# Minibinder design against a ParB/Sulfiredoxin domain protein

The target is a ParB/Sulfiredoxin domain-containing protein from Archaea.

Target sequence: MGYEANKAGRLMKGTSTETAMEITLVDMAWLKPHEEIQPERVMELQAQFEASGHVDLPLLVDRVTGTILDGHHRFSVGQALGLARMPALLFDYLDEARIAVDTWPGCGRESITKEEIIEMAARGDRTPPKTSRHHIDVPIPMIQVPLSELRSS

Starting binder: MLEVDRKDYPSGLTELAYRAYGMSYEEMRREARRIARRLRREGYDVEAEDVKDQYIYFFVRRRV

Modelled complex:
Amino acid sequence: MGYEANKAGRLMKGTSTETAMEITLVDMAWLKPHEEIQPERVMELQAQFEASGHVDLPLLVDRVTGTILDGHHRFSVGQALGLARMPALLFDYLDEARIAVDTWPGCGRESITKEEIIEMAARGDRTPPKTSRHHIDVPIPMIQVPLSELRSS
Amino acid sequence: MLEVDRKDYPSGLTELAYRAYGMSYEEMRREARRIARRLRREGYDVEAEDVKDQYIYFFVRRRV
């Protein structure tokens, strides 16, 4: 029972392959950011992408609207590199009880709702960096998606 | 040993951002718990702790 193992006992690894949480390559044009990036971190991350040749973590994205929940800097690097697609984990965000959202300390805003985030993304509005804070209580897989797979549709 | 950026706010709040490139979310959360325990032992109140955009963030205040 390894690794740690299914569950049948193991904690079912098969459960994680039960389709709810599959990685999807989504069109960059469909994605909608809601938060501004920090340029120096985009530059650092771009260097990491170029050195490794792959994307290691999926964007977390609302399945209905394309709203980015986490991964704004990865999205910005994808734009800078001219990528056509990005790997994403898609959630039914409004109905996903295991994801909650509030704000980070010091951002000047006391609360924010999922609906407000979707609305801002749809309008092309963006909060300052580190405004929305998502609490994500679901497993997020590591990936290794080559950049070459992301340059073409 | 993760590299860290520090930003001090006038209110006495301190932001710490640990670079976590190459780590899974599970690894980042585990490391965040380890770092938070250390910060608390060092006399900080940890007001926020979480992962975002391949960083582990802490917002801390020196305990009075």
């Amino acid at each position: 029972m390894g690794y740690e193992a299914n569950k049948a006992g193991r904690l079912m690894k098969g459960t994680s392959t039960e389709t709810a949480m599959e990685i999807t390559l989504v069109d960059m044009a469909w994605l909608k950011p809601h938060e501004e990036i920090q340029p120096e971190r985009v530059m650092e991350l771009q260097a990491q992408f170029e050195a490794s040749g792959h994307v290691d973590l999926p964007l977390l994205v609302d399945r209905v609207t394309g709203t980015i929940l986490d991964g704004h800097h990865r999205f910005s690097v994808g734009q800078a590199l001219g990528l056509a697609r990005m790997p994403a984990l898609l959630f039914d965000y409004l109905d996903e009880a295991r994801i909650a959202v509030d704000t980070w300390p010091g951002c000047g805003r006391e609360s924010i709702t999922k609906e407000e985030i979707i609305e801002m993304a749809a309008r092309g509005d963006r909060t300052p960096p580190k405004t929305s804070r998502h609490h994500i209580d679901v497993p997020i897989p590591m990936i290794q998606v080559p950049l070459s797979e992301l340059r073409s549709s | 040993m993760l590299e860290v950026d520090r930003k001090d706010y006038p209110s006495g709040l301190t932001e710490l951002a640990y670079r976590a490139y190459g780590m899974s979310y599970e690894e980042m959360r585990r490391e965040a718990r380890r770092i938070a325990r250390r910060l608390r032992r060092e006399g900080y109140d940890v007001e926020a702790e979480d992962v975002k955009d391949q960083y582990i963030y802490f917002f801390v205040r020196r305990r009075v």

All structures and outcomes here are computed predictions, plausible but not checked by experiment.

## The binder's sheet and first helix

The first mutant changes binder alanine 17 to tyrosine and aspartate 50 to isoleucine. Ala17, on strand 2, only grazes target Arg41, while Asp50, on strand 3, lies against target Trp104 and forms a salt bridge with Arg133. The predicted effect is strongly negative, and the binder cannot be placed with confidence. Losing the charge pair or crowding target Arg41 with a large ring could each be responsible.

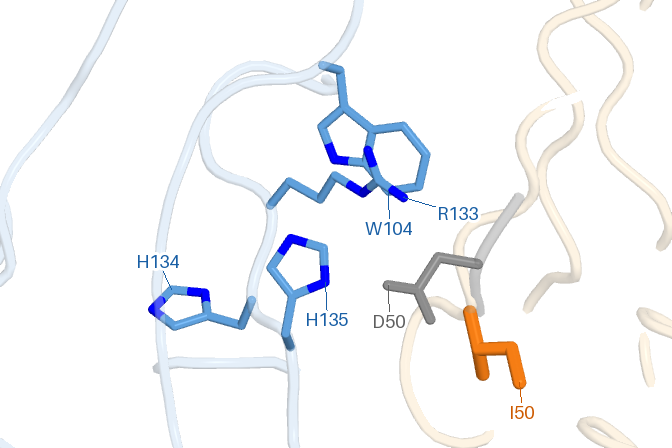
Aspartate 50 to isoleucine, overlaid on the earlier pose, with the old side chain gray, the new one orange, and target Trp104, Arg133, His134 and His135 blue. Only one of the repeated predictions is pictured each time, with dashes for its possible hydrogen bonds; the text goes by what most predictions agree on, which may be fewer bonds.

Again from the starting design, tyrosine 25 goes to arginine and phenylalanine 59 to tryptophan. Tyr25, on helix 1, touches target Leu57 and Ile140 and hydrogen-bonds to Asp70; Phe59, on strand 4, rests on target Trp104 and Pro105. Together they have a large negative predicted effect. No reliable complex emerges, perhaps because arginine brings charge to a partly hydrophobic patch, or because tryptophan outgrows the space at position 59.

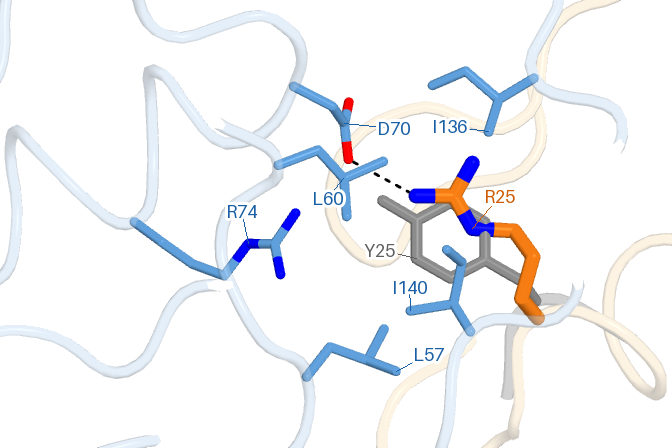
Tyrosine 25 to arginine, with target Leu57, Leu60, Asp70, Arg74, Ile136 and Ile140.

On strand 3, the next mutant takes glutamate 49 to tyrosine and valine 51 to asparagine. Glu49 hydrogen-bonds through its backbone to target Arg133, and Val51 has no consistent partner. The predicted effect is positive, and both edits are carried forward.

Tyr49 makes no lasting target contact, and Asn51 just brushes target His134. Elsewhere, binder Tyr9 settles onto target Pro105 and Gly106 and bonds to the Pro105 backbone, while binder Ala48, Asp50 and Asp53 give up contacts. The edited residues' own contacts do not explain the gain.

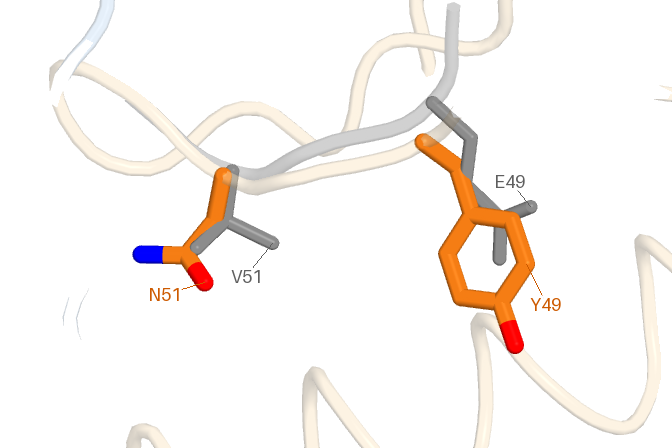
Glutamate 49 to tyrosine and valine 51 to asparagine, with no target residue near enough to draw.

## Binder tyrosines facing target Arg41 and the Trp104 loop

Two edits on strand 4 of the best design so far change tyrosine 55 to glutamate and tyrosine 57 to aspartate. Tyr55 lies along target Arg41 and hydrogen-bonds to Glu44; Tyr57 bonds to target Arg41 and touches Trp104 and Lys130. Here the predicted effect is sharply negative.

The binder shifts, and both acids pair with target Lys130, with binder Asp57 still against target Trp104. Binder Arg19 ends up near the like-charged target Arg41. The new salt bridges apparently cannot replace the broad surfaces and hydrogen bonds of the tyrosines.

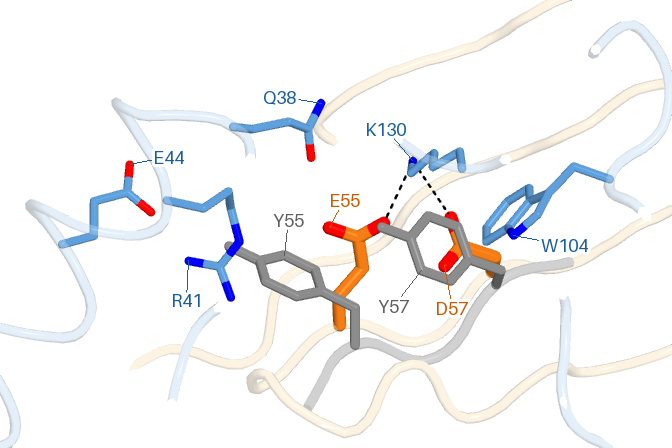
Tyrosine 55 to glutamate and tyrosine 57 to aspartate, with target Gln38, Arg41, Glu44, Trp104 and Lys130.

Another mutant combines tyrosine 9 to tryptophan with tyrosine 55 to glutamate. Tyr9, on strand 1, holds target Pro105 and Gly106, while Tyr55 spans target Arg41 and Glu44. The pair's predicted effect is strongly negative, with no dependable binding position. Tryptophan may not reproduce the bond to the target backbone, and Glu55 may be repelled by target Glu44.

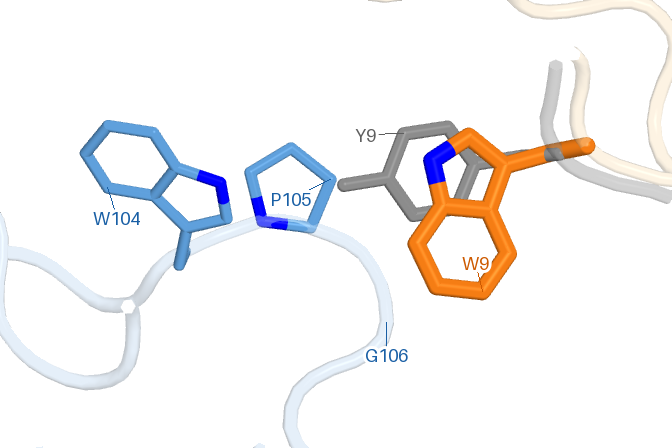
Tyrosine 9 to tryptophan, overlaid on the earlier pose, with target Trp104, Pro105 and Gly106.

## The binder's loops and the target surface around Asp70

Aspartate 53 to arginine is tried with tyrosine 55 to lysine. Asp53 hydrogen-bonds to target His73 and the backbone of Gly71 and His72, despite lying near the acidic Glu35 and Asp70. Binder Tyr55 contacts target Arg41 and Glu44. A large negative effect is predicted, and the model finds no convincing complex. Backbone amides at the start of a helix, as around target His72, generally welcome a small acid, so arginine may fit poorly. Lys55 could also be repelled by target Arg41.

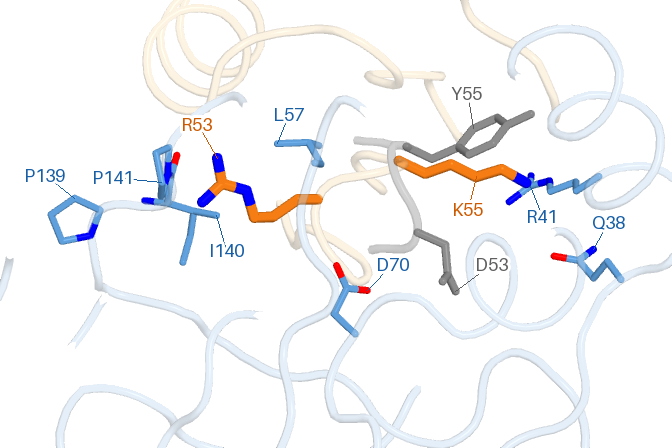
Aspartate 53 to arginine and tyrosine 55 to lysine, overlaid on the earlier pose, with target residues including Arg41, Leu57, Asp70 and Ile140.

Next come alanine 17 to glutamine and lysine 52 to tyrosine. Ala17 sits just within reach of target Arg41. Lys52 forms a salt bridge with target Glu35, leans on Trp104 and bonds to the Ser132 backbone. The predicted effect is heavily negative, leaving the binder's placement uncertain. A rigid ring may not fit where the flexible lysine does, though Gln17 could share the blame.

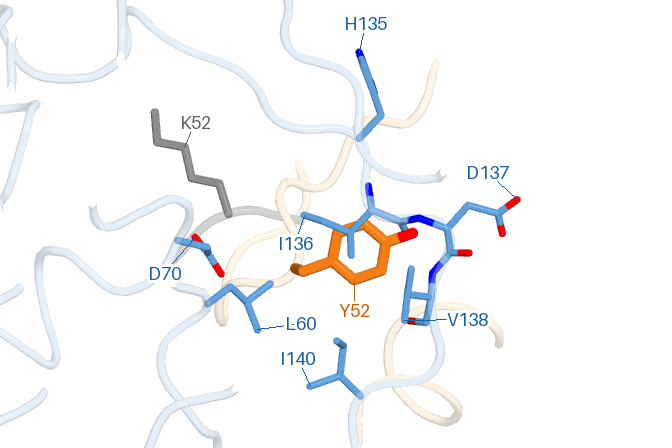
Lysine 52 to tyrosine, overlaid on the earlier pose, with target residues including Leu60, Asp70, Ile136 and Ile140.

A further mutant changes arginine 29 to glutamate and lysine 52 to valine. From helix 1, Arg29 hydrogen-bonds to the backbone of target Ile136 and Val138; Lys52 reaches target Glu35, Trp104 and Ser132. This combination has a strongly negative predicted effect.

Glu29 loses hold of the target, Val52 only skims target Asp70, Trp104 and Lys130, and binder Tyr9 leaves target Pro105. A glutamate side chain cannot donate hydrogen bonds to backbone carbonyls as arginine does, which may matter, but the lysine's bonds disappear too.

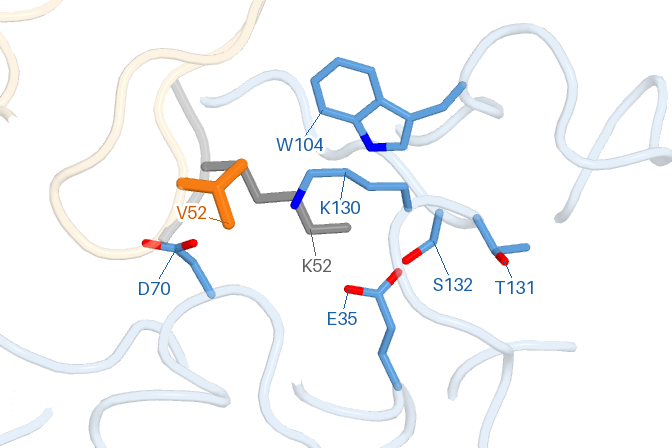
Lysine 52 to valine, with target Glu35, Asp70, Trp104 and Lys130 through Ser132.

Tyrosine 21 to serine is paired with glutamine 54 to asparagine. Tyr21, in a loop, covers target Glu44 and Leu45 and bonds to Glu44; Gln54 touches target Leu57 and bonds to Arg74. The predicted effect is negative. Ser21 now bonds to target Gln48, while Asn54 keeps the bond to target Arg74 and trades Leu57 for Leu45. The smaller side chains probably bury less surface, and binder Tyr9 again loses target Pro105.

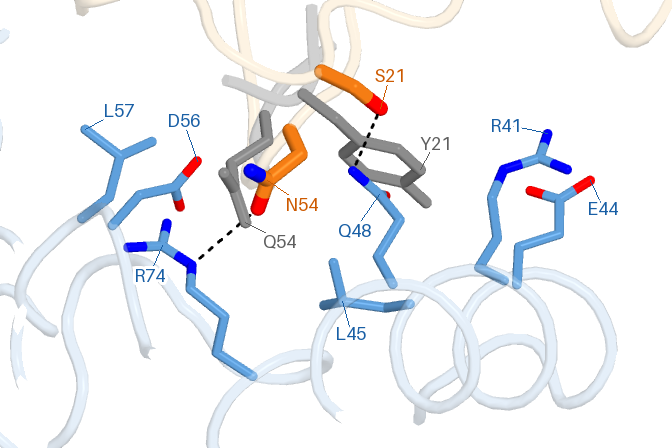
Tyrosine 21 to serine and glutamine 54 to asparagine, with target residues including Glu44, Leu45, Gln48, Leu57 and Arg74.

The following mutant takes tyrosine 21 to phenylalanine and lysine 52 to valine. Tyr21 lies over target Glu44 and Leu45, and Lys52 contacts target Glu35, Trp104 and Ser132. A positive effect is predicted, making this the best design so far.

Phe21 has no hydroxyl to bond with target Glu44, but it nestles against Leu45 and Gln48, suggesting that the ring is what this helix face needs. Val52 again makes only glancing contacts. Since valine appears in both a gain and a loss, its companion edit probably matters: Phe21 may help, Glu29 may harm, or both.

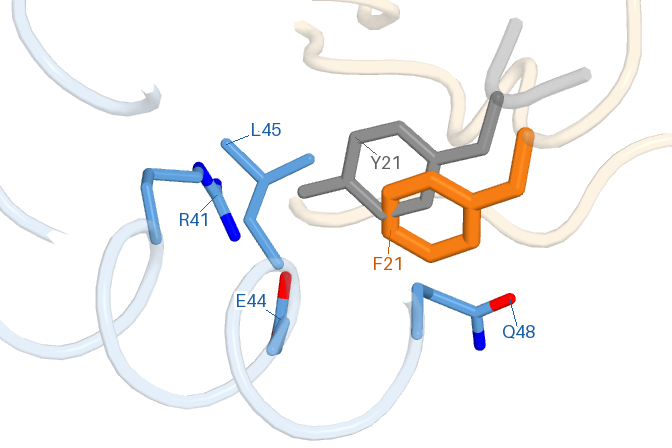
Tyrosine 21 to phenylalanine, with target Arg41, Glu44, Leu45 and Gln48.

## Across the target from Arg41 to Ile140

With Phe21 and Val52 retained, aspartate 5 goes to tyrosine and glutamine 54 to asparagine. Asp5, on strand 1, forms a salt bridge with target Arg41, and Gln54 rests against target Leu57. The predicted effect is very negative, and no trustworthy arrangement is found. Removing the acid beside target Arg41 is a plausible cause, although Asn54 also features in an earlier setback.

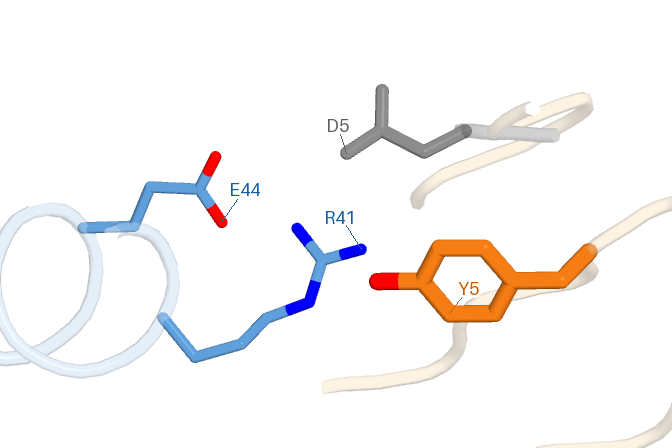
Aspartate 5 to tyrosine, overlaid on the earlier pose, with target Arg41 and Glu44.

Glycine 22 to isoleucine comes with aspartate 53 to asparagine. Gly22 lightly contacts target Asp56 and Met142. Asp53 here bonds to the target backbone from His72 to Arg74 and pairs with the charge of Arg74. In the prediction, the effect is strongly negative, and the complex is poorly defined. Asparagine keeps the size of aspartate, so charge may be important, but a branched residue replacing glycine could equally distort the binder's loop.

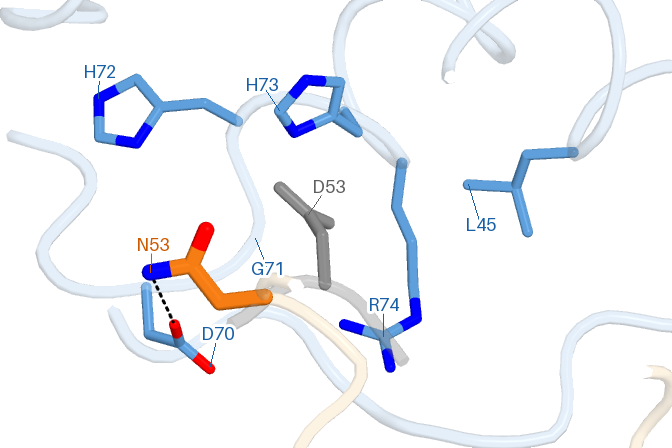
Aspartate 53 to asparagine, with target Leu45 and Asp70 through Arg74.

Another mutant changes phenylalanine 21 to serine and tyrosine 25 to threonine. Phe21 covers target Leu45 and Gln48, and Tyr25 meets target Ile140. Their joint predicted effect is large and negative. The binder has no clear resting place, possibly because short polar side chains leave both hydrophobic spots uncovered.

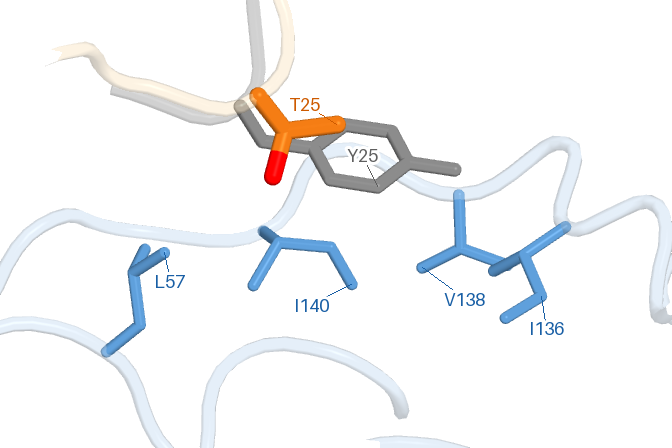
Tyrosine 25 to threonine, with target Leu57, Ile136, Val138 and Ile140.

Aspartate 53 to lysine is then combined with tyrosine 55 to glutamate. Asp53 engages the target from Asp70 to Arg74, while Tyr55 lies on target Arg41 and Leu45 and bonds to Glu44. The predicted effect is severely negative, without a credible pose. Lysine would face the like-charged target Arg74, and glutamate would face target Glu44. Every mutant replacing Tyr55 fares much worse, though none changes it alone.

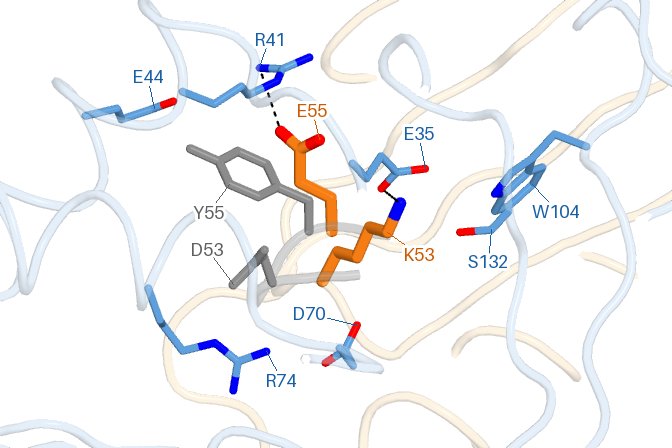
Aspartate 53 to lysine and tyrosine 55 to glutamate, with target residues including Glu35, Arg41, Glu44, Asp70 and Arg74.

The next edits are tyrosine 25 to tryptophan and alanine 48 to valine. Tyr25 touches target Ile140, and Ala48, on strand 3, tucks against target Trp104 and Pro105. They carry a strongly negative predicted effect.

Trp25 reaches target Pro139 as well as Ile140, but the pose moves and Val48 finds no stable contact. Binder Asp50 leaves target Trp104, and the backbone of binder Asp53 loses its bond to target Asp70. Added bulk at either site may push the binder out of register.

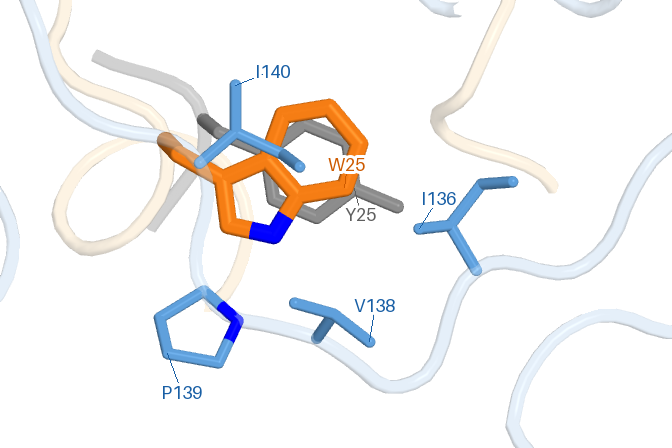
Tyrosine 25 to tryptophan, with target Ile136, Val138, Pro139 and Ile140.

On strands 1 and 2, a mutant takes aspartate 5 to glutamate and alanine 17 to aspartate. Asp5 pairs with target Arg41 but sits near the like-charged Glu44, and Ala17 hardly reaches target Arg41. The predicted effect is positive, and both edits are kept.

The pose shifts, and each new acid forms salt bridges with target Arg41 and Lys130. Glu5 also bonds to target Gln38, though it approaches Glu40. Binder Tyr9 regains target Pro105 and Gly106, while binder Ala48 loses target Trp104 and Pro105. Better charge matching probably underlies the gain, but neither edit can be credited separately.

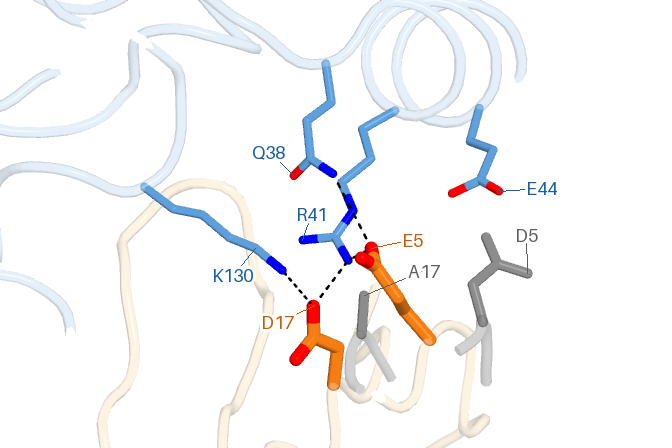
Aspartate 5 to glutamate and alanine 17 to aspartate, with target Gln38, Arg41, Glu44 and Lys130.

## The whole interface

The best design overall carries Glu5, Asp17, Phe21, Tyr49, Asn51 and Val52. Relative to the start, the predicted effect is strongly positive, and the interface is modelled with confidence.

Final binder: MLEVERKDYPSGLTELDYRAFGMSYEEMRREARRIARRLRREGYDVEAYDNVDQYIYFFVRRRV

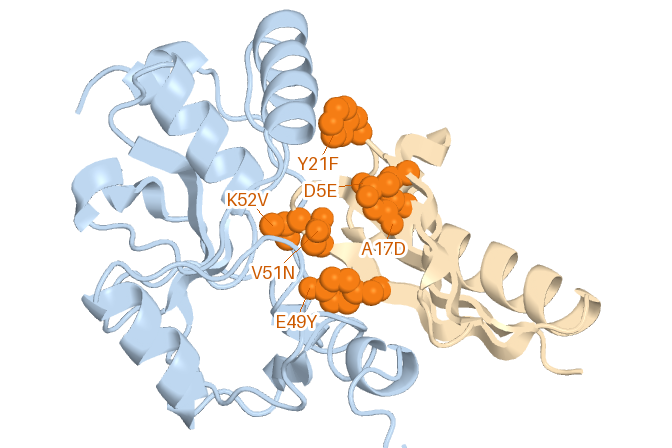
The final complex, with the target pale blue, the binder pale orange and side chains that differ from the start as orange spheres.

Because the edits come in pairs, preferences at single positions are inferences. The predictions favor acids at binder positions 5 and 17, facing target Arg41 and Lys130, and aspartate at 53, against the target backbone around His73. They also favor keeping binder Arg29 as a donor to the target Ile136 backbone, and binder Gln54 beside target Leu57 and Arg74.

Aromatic side chains carry much of the remaining modelled interface. Binder Phe21 and Tyr55 cover the target helix from Arg41 to Gln48, binder Tyr9, Tyr57 and Phe59 gather at target Trp104 and Pro105, and binder Tyr25 meets target Ile140. In the final pose, binder Tyr49 also lies against target Trp104 and Arg133 through His135, while the compact binder Val52 fits against target Leu57 and Leu60.

The predictions disfavor mutants that swap interface rings for small or charged residues, replace the acid at 53, put tyrosine at 5, 17 or 52, or place tryptophan at 9, 25 or 59. They favor adding acids near the target's basic residues while leaving the aromatic contacts in place.